# Fitting a nanobody to the helical face of a Shewanella Hpt protein

A protein surface that mixes nonpolar and polar side chains poses a double problem: a binder must cover the oily groups without stripping water from polar ones that it cannot satisfy. The site on this Hpt domain-containing protein from Shewanella was such a surface, with phenylalanine, leucine and methionine set among amides and charges. All structures and binding outcomes here came from computation, and none from experiment.

Target: MDSGNHFIHHKILAFFNHQHEGKRLYLIDILSEELDSLFSQTQELDASELSQLSSLAHKLKGICRYLLIQNEVFLFDVKSKQELMFSILMLQNEIKVVKCEI

Starting nanobody: EVQLVESGGGVVQPGGSLRLSCAASGFTSPPQFMYWYRQAAGIERELIASIDSDGSALYVDSVKGRFTISRDNSENTMYLQMNSLRAEDTGLYYCTADSSNGRPSEGGEGYKYWGQGTLVTVSS

Predicted structure:
Amino acid sequence: MDSGNHFIHHKILAFFNHQHEGKRLYLIDILSEELDSLFSQTQELDASELSQLSSLAHKLKGICRYLLIQNEVFLFDVKSKQELMFSILMLQNEIKVVKCEI
Amino acid sequence: EVQLVESGGGVVQPGGSLRLSCAASGFTSPPQFMYWYRQAAGIERELIASIDSDGSALYVDSVKGRFTISRDNSENTMYLQMNSLRAEDTGLYYCTADSSNGRPSEGGEGYKYWGQGTLVTVSS
Repeated sequence: MDSGNHFIHHKILAFFNHQHEGKRLYLIDILSEELDSLFSQTQELDASELSQLSSLAHKLKGICRYLLIQNEVFLFDVKSKQELMFSILMLQNEIKVVKCEI
Repeated sequence: EVQLVESGGGVVQPGGSLRLSCAASGFTSPPQFMYWYRQAAGIERELIASIDSDGSALYVDSVKGRFTISRDNSENTMYLQMNSLRAEDTGLYYCTADSSNGRPSEGGEGYKYWGQGTLVTVSS
């Protein structure tokens, strides 16, 4: 979609590095659990359930705002089941990488 | 039993091309989404591409314009055409498919089926 993938990594790492060091692993683990739940709920929806997919996409937008990455169009402007699942998977991977660096 | 078998990896010079295959078996119907991941030594697997059953594809930025994902639903096979290969593309390439059970796999990817991988080495 756009060329922001490595920018997302740097922004997420900066977000956690600004947290108190005693909270970093706790917060990142909670975020991982929320993303896993969001993925599972999305995976179980049929692609035609647009109202429910929109509700889950709204949750993803909230996560992106929390991480200060709301300006990354790929993650923020998700409209389909494929896009939502892909975005959640990308974010799950970035979170796993960041966890190893904090 | 569901199985995913990757093939087509090898050693190639920078700028070269490879085509990977992922043969899927054991599915009652073709999976809606299939994915390619790659893993360089010492780092976590990374998602690189996905494909819908209708052929719609998504890519991460690092491979856009160089890689093309495709699938043949009649053969339950997915492909990854990799062009303009770079040293940083070196790694073990895995295919996965959406299990429809909603459960995250090992590492939080949300699906259960992984192959053994096929190795791509781009000599620098």

Residues were numbered sequentially along each chain, not by an antibody convention. Each candidate was made from the template, the best design up to that point, and compared with it. Mutations were carried forward only where stated.

## 1. D98L

Asp98, in the nanobody's CDR3 loop, lay against target Gln43 and hydrogen-bonded to it. Replacing it with leucine brought a large predicted loss. No reliable pose emerged, but a leucine side chain cannot hydrogen-bond, so the missing polar group was a likely cause.

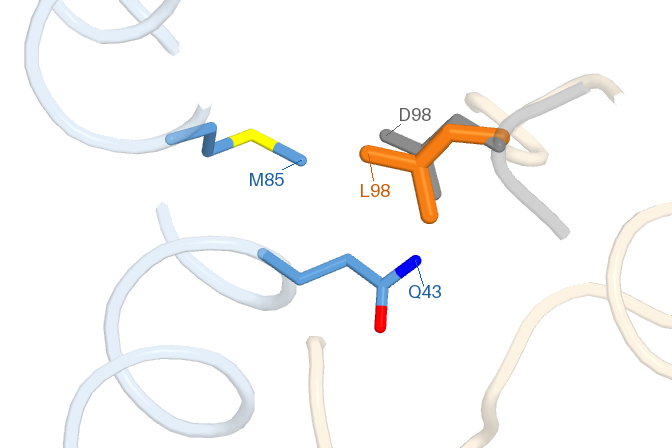
D98L overlaid on the template's pose near target Gln43 and Met85, with the old side chain gray, the new one orange and target residues blue. The close-ups each come from a single predicted structure, whose polar contacts are dashed; a bond that most other predictions lack is treated as absent in the text.

## 2. G102P

Gly102 in CDR3 made a backbone hydrogen bond to target Gln43. Proline here was predicted to impair binding severely, and the complex could not be modelled with confidence. Its ring removes the amide hydrogen and restricts the backbone, which may have excluded a conformation open to glycine.

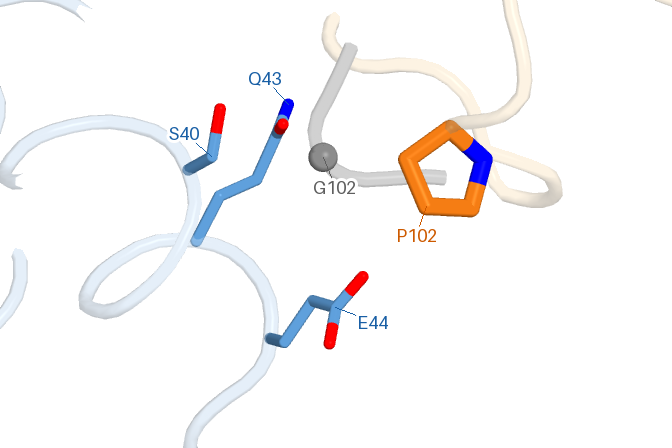
G102P overlaid on the template's pose beside target Ser40, Gln43 and Glu44.

## 3. S50R/Y59L

In CDR2, Ser50 hydrogen-bonded to target Gln82 and rested against Phe86, a ring that nanobody Tyr59 only grazed. The candidate was a poorer predicted binder, with no dependable pose. Arginine may have been too long for the serine's place, although neither mutation was tested alone.

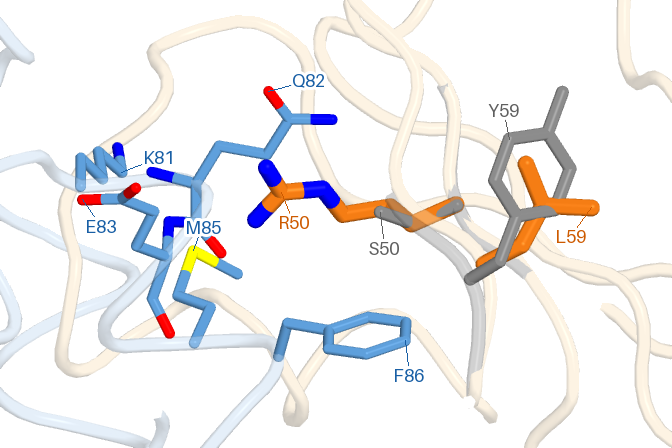
S50R/Y59L overlaid on the template's pose near target Gln82, Glu83 and Phe86.

## 4. S100R/G108P

Within CDR3, Ser100 brushed target Gln43, while the backbone of Gly108 hydrogen-bonded to target Gln92. Together the mutations were expected to reduce affinity sharply. The new contacts were uncertain; a stiffened loop, a bulky cation or both could have been responsible.

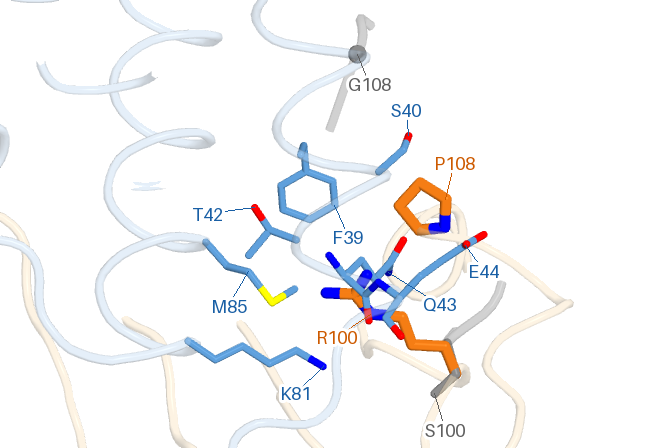
S100R/G108P overlaid on the template's pose near target Phe39, Gln43 and Met85.

## 5. L58Y/N101Y

Leu58 in CDR2 nestled against target Gln82, Glu83 and Phe86, and Asn101 in CDR3 skimmed target Gln43 and Glu44. Tyrosine at both positions was predicted to destabilize the complex. No trustworthy pose resulted, leaving crowding by either ring a conjecture.

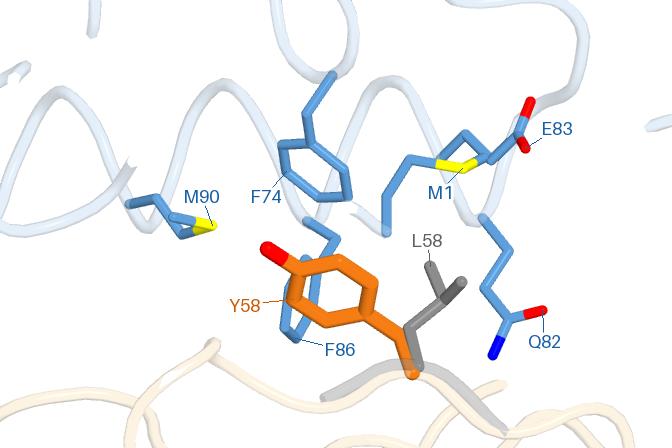
L58Y overlaid on the template's pose among target Gln82, Glu83 and Phe86.

## 6. N101Y/G110N

This CDR3 pair changed Asn101, at the fringe of target Gln43 and Glu44, and Gly110, whose backbone hydrogen-bonded to the same glutamine. A large predicted loss followed, and the binding geometry was unresolved. Asparagine might have disturbed the loop's close approach, but its effect could not be separated from the tyrosine's.

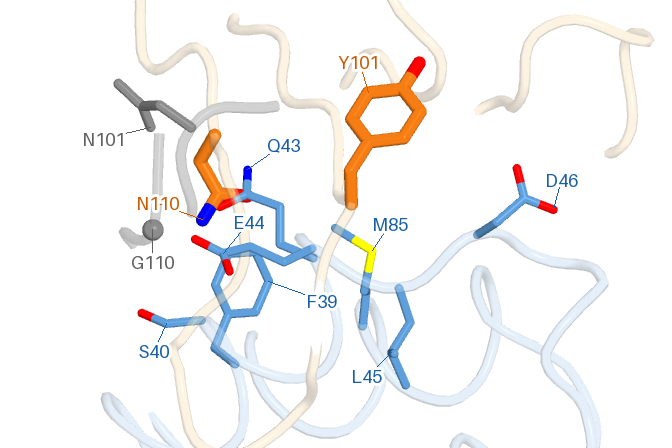
N101Y/G110N overlaid on the template's pose near target Phe39, Gln43 and Glu44.

## 7. L58F

Nanobody Leu58, seated against target Gln82, Glu83 and Phe86, was now changed alone. Phenylalanine gave a poorer predicted binder that could not be placed confidently. Because both side chains are nonpolar, the difference probably lay in size or shape: a flat ring cannot always fill the space of a branched chain.

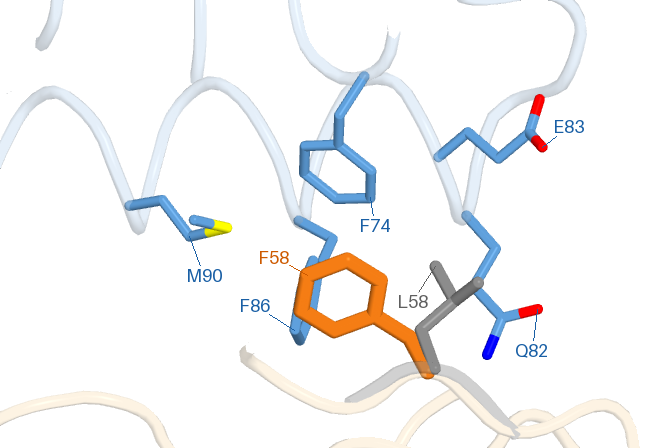
L58F overlaid on the template's pose near target Gln82, Glu83 and Phe86.

## 8. G102A

Alanine added just a methyl group to Gly102, the CDR3 residue bonded through its backbone to target Gln43. The mutation was predicted to impair binding. No firm pose was available, but together with the proline result, this suggested a need for glycine's small size or backbone freedom.

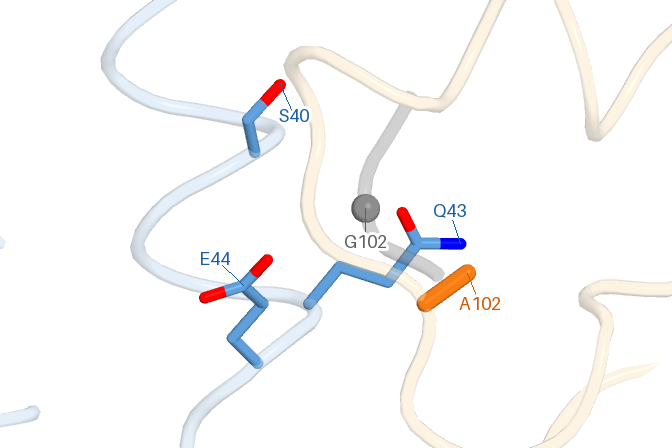
G102A overlaid on the template's pose beside target Ser40, Gln43 and Glu44.

## 9. E106R

Glu106 in CDR3 had no persistent contact with the target, and arginine reversed its charge. The mutation was predicted to improve binding, and E106R was carried into the template. Arg106 found no steady partner either, so direct contacts did not explain the result. An effect on loop conformation or overall charge was possible.

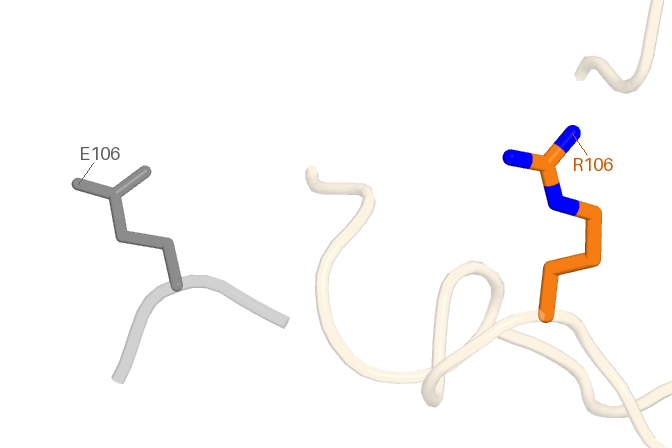
E106R, with the old binder overlaid on the new pose and no target residue near enough to draw.

## 10. L58F

With Arg106 in place, nanobody Leu58 still lay against target Gln82, Glu83 and Phe86. In this background, phenylalanine was expected to reduce affinity greatly. The pose was again unreliable, and the repeated result supported the inference that a ring fitted this position poorly.

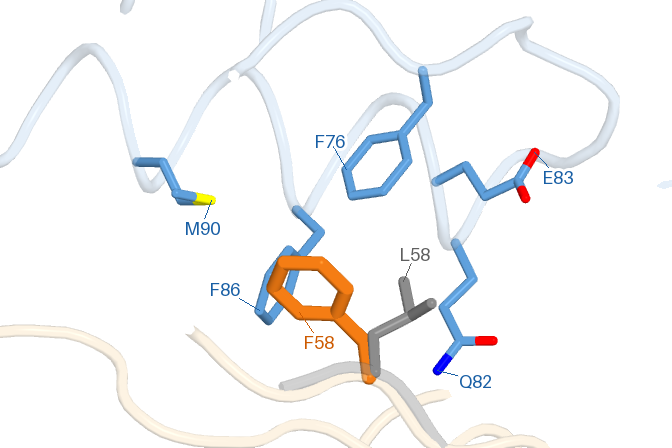
L58F overlaid on the template's pose near target Glu83, Phe86 and Met90.

## 11. F33L/Y35F

In CDR1, Phe33 covered target Lys81, Gln82 and Met85, while Tyr35 leaned on target Leu89. The pair produced a predicted loss. The pose shifted, with Leu33 retaining only target Gln82 and Phe35 scarcely reaching target Met85. Reduced nonpolar coverage was a plausible cause, though neither mutation could be singled out.

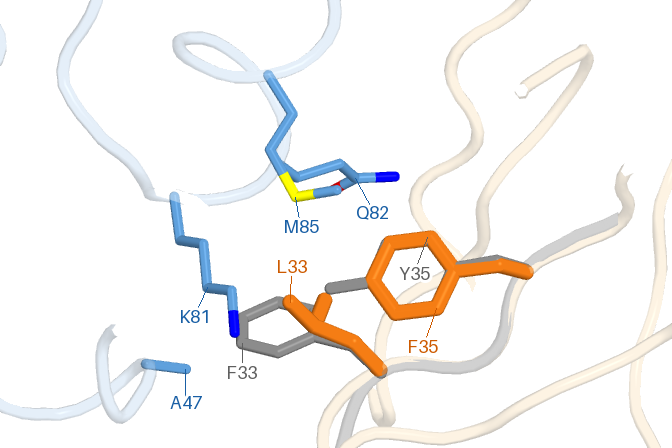
F33L/Y35F near target Lys81, Gln82 and Met85, with the old binder overlaid on the new pose.

## 12. G108I/K112L

In the current template, neither Gly108 nor Lys112 of CDR3 held a steady contact with the target. The mutations were predicted to stabilize the complex greatly, and both joined E106R in the template.

Ile108 settled against target Asp36, Phe39, Leu89 and Gln92, while Leu112 lightly touched target Phe39 and Leu89. Elsewhere, nanobody Gln32 gained a hydrogen bond to target Lys81, and nanobody Tyr111 gained contact with target Ser40 and a backbone hydrogen bond to target Gln43. Burial of nonpolar surface probably contributed, but the credit belonged to the pair.

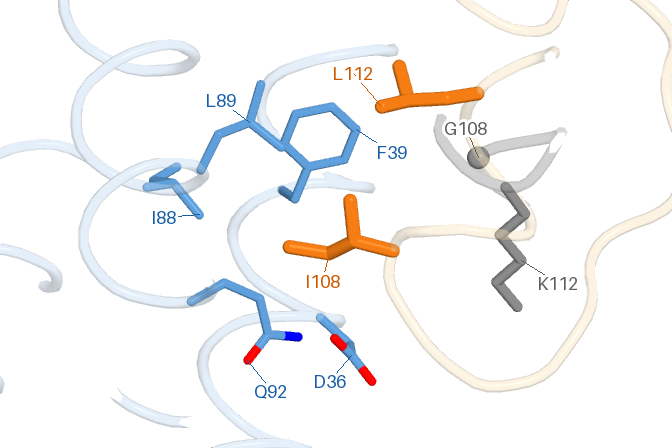
G108I/K112L near target Asp36, Phe39, Leu89 and Gln92, with the old binder overlaid on the new pose.

## 13. L58F/I108G

Nanobody Leu58 adjoined target Gln82, Glu83 and Phe86, and nanobody Ile108 spanned target Asp36, Phe39, Leu89 and Gln92. Changing both gave a much poorer predicted binder. Phe58 lost touch with target Gln82, Gly108 offered only a backbone hydrogen bond to target Asp36, and nanobody Gln32 released target Lys81. Looser packing at either position could have mattered.

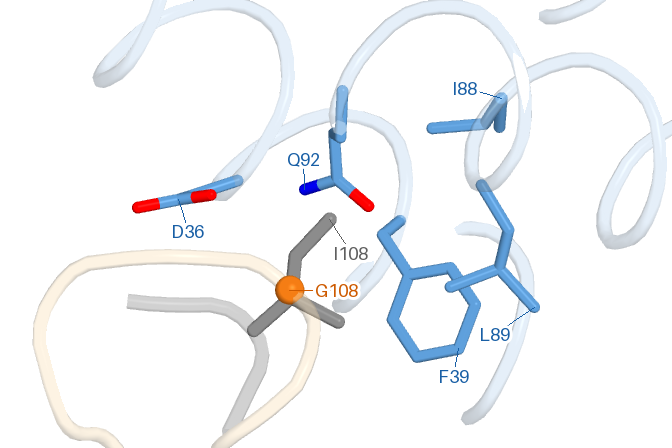
I108G beside target Asp36, Phe39, Leu89 and Gln92.

## 14. I108R/L112R

Arginine replaced both Ile108, which covered target Phe39 and Leu89 alongside Asp36 and Gln92, and nanobody Leu112 at the edge of that patch. The pair was predicted to impair binding severely.

Arg108 formed a salt bridge with target Asp36 but came near the like charge of target Lys96. Arg112 lay on target Phe39, while nanobody Tyr111 lost its hold on target Phe39, Ser40 and Gln43. Repulsion and disrupted packing apparently outweighed the new ion pair.

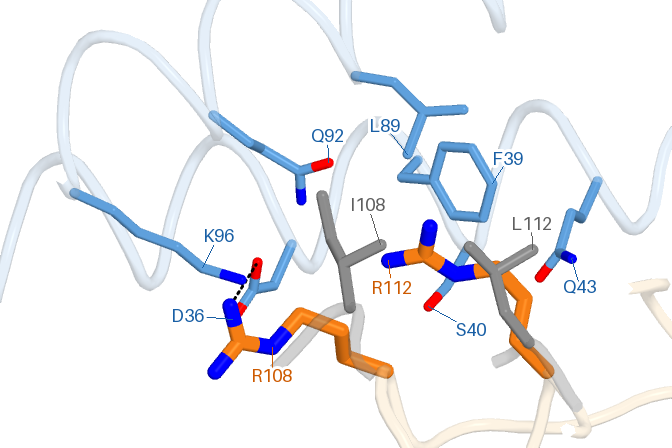
I108R/L112R among target Asp36, Phe39, Leu89 and Lys96.

## 15. L58R

This CDR2 mutation put a cation where Leu58 met target Gln82, Glu83 and Phe86. The result was a large predicted loss. Arg58 kept those neighbours and added a salt bridge to target Glu83, so the contacts alone did not account for it. The cost of dehydrating and confining a long, charged side chain may have exceeded the return.

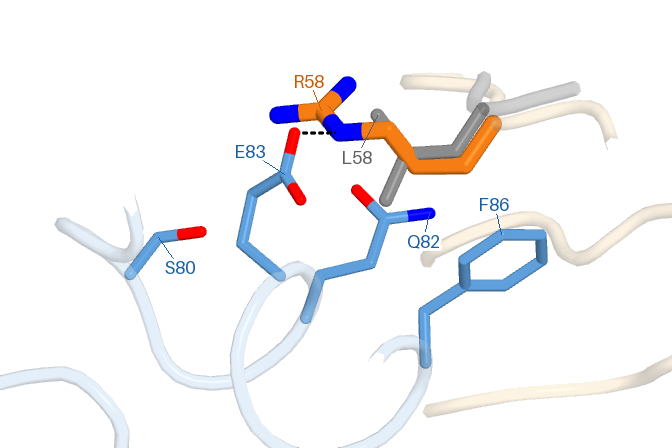
L58R beside target Gln82, Glu83 and Phe86.

## 16. L112Y

Leu112 in CDR3 made only glancing contact with target Phe39 and Leu89. Tyrosine was predicted to destabilize the complex strongly. It lay against target Leu89, but nanobody Ile108 parted from target Phe39, and nanobody Tyr111 lost its contact with target Ser40 and its backbone bond to target Gln43. The larger ring seemed to win its place at its neighbours' expense.

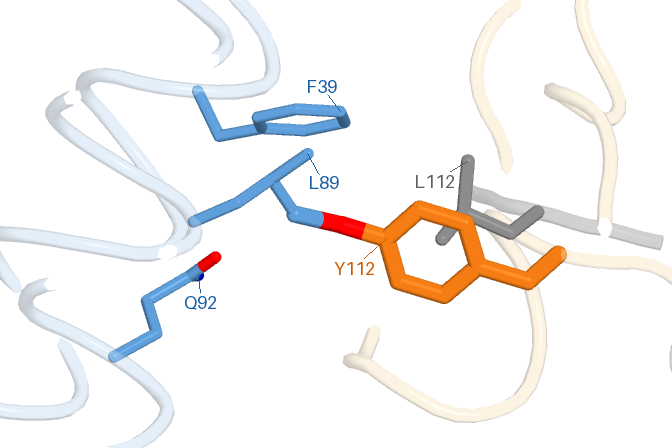
L112Y near target Phe39, Leu89 and Gln92.

## 17. D98P/I108G

In this template's CDR3, Asp98 only grazed target Gln43 and Met85, whereas Ile108 pressed against target Asp36, Phe39, Leu89 and Gln92. The mutations were expected to reduce affinity sharply. The nanobody adopted a different pose, with Pro98 just reaching target Ser3 and Gly4, and nanobody Gly108 skimming target Phe74 and Phe86. An altered backbone and the missing isoleucine may together have undone the earlier arrangement.

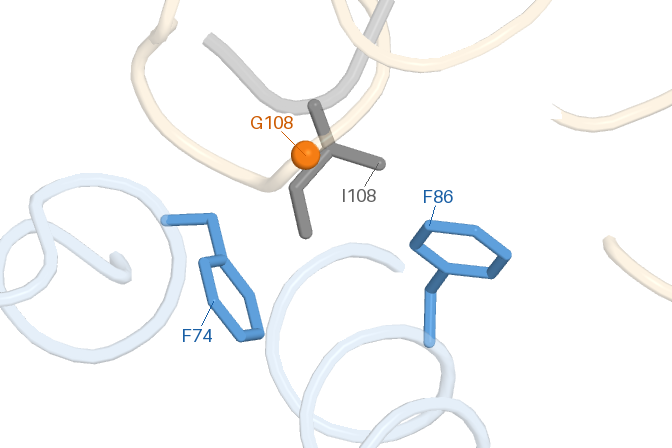
I108G near target Phe74 and Phe86, with the old binder overlaid on the new pose.

## 18. F33W/L112H

Phe33 in CDR1 rested on target Lys81, Gln82 and Met85, and Leu112 in CDR3 bordered target Phe39 and Leu89. This candidate was a far poorer predicted binder and had no convincing pose. The bulk of tryptophan or the polar ring of histidine might have disturbed the fit.

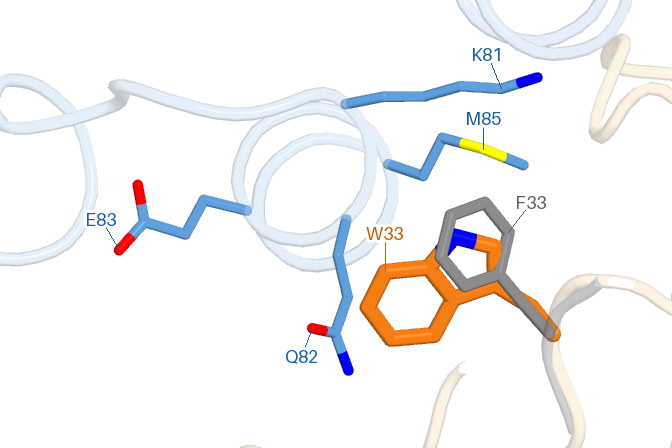
F33W overlaid on the template's pose near target Lys81, Gln82 and Met85.

## 19. S50N

Ser50 in CDR2 hydrogen-bonded to target Gln82 and touched target Phe86. Asparagine brought a predicted loss. It preserved both interactions and also packed against the glutamine, so the contacts gave no clear reason. A larger amide may have been harder to accommodate than a hydroxyl.

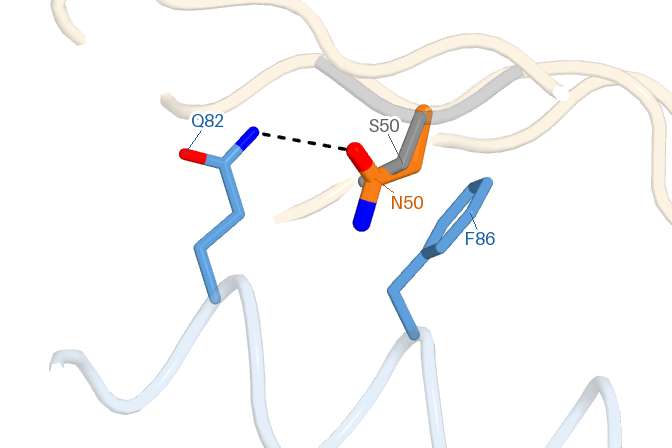
S50N beside target Gln82 and Phe86.

## What the target wanted from a binder

The best design was candidate 12, carrying E106R/G108I/K112L. It was a far better predicted binder than the starting nanobody, and its interface was modelled with moderate confidence.

Final nanobody: EVQLVESGGGVVQPGGSLRLSCAASGFTSPPQFMYWYRQAAGIERELIASIDSDGSALYVDSVKGRFTISRDNSENTMYLQMNSLRAEDTGLYYCTADSSNGRPSRGIEGYLYWGQGTLVTVSS

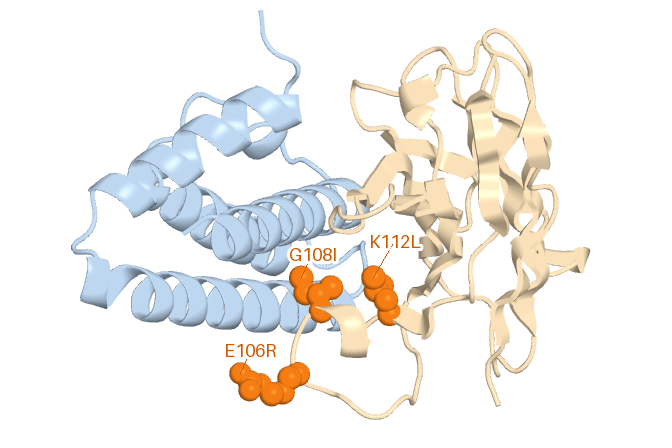
The whole final complex, with the target pale blue, the nanobody pale orange and the side chains of E106R/G108I/K112L as orange spheres.

The predictions favored branched aliphatic side chains over the target's nonpolar patches: Ile108, paired with Leu112, near target Phe39 and Leu89, and Leu58 against target Phe86. Aromatic Phe33 and Tyr35 of CDR1 covered target Met85 and Leu89, respectively. Framework Leu47 and Val60, which were never varied, met target Phe86 and Met90.

Polar contacts surrounded this packing. The small Ser50 and the backbone of Ser56 engaged target Gln82, while nanobody Gln32 reached target Lys81. The backbones of nanobody Arg45 and Tyr111 bonded to target Asn93 and Gln43, respectively, and nanobody Glu109 paired with target Lys96. In the starting CDR3, the predictions also preferred aspartate to leucine at 98, glycine at 102, and arginine to glutamate at 106.

The changes they argued against were aromatic rings or arginine at nanobody position 58, larger residues at 50 and 102, and tyrosine at 112. Proline at 98 or 108, arginines at 108 and 112, and replacements of Phe33 were also disfavored, although tested only in pairs. An added salt bridge or contact did not ensure a predicted gain; the predictions favored side chains that fitted their place and left their neighbours' contacts intact.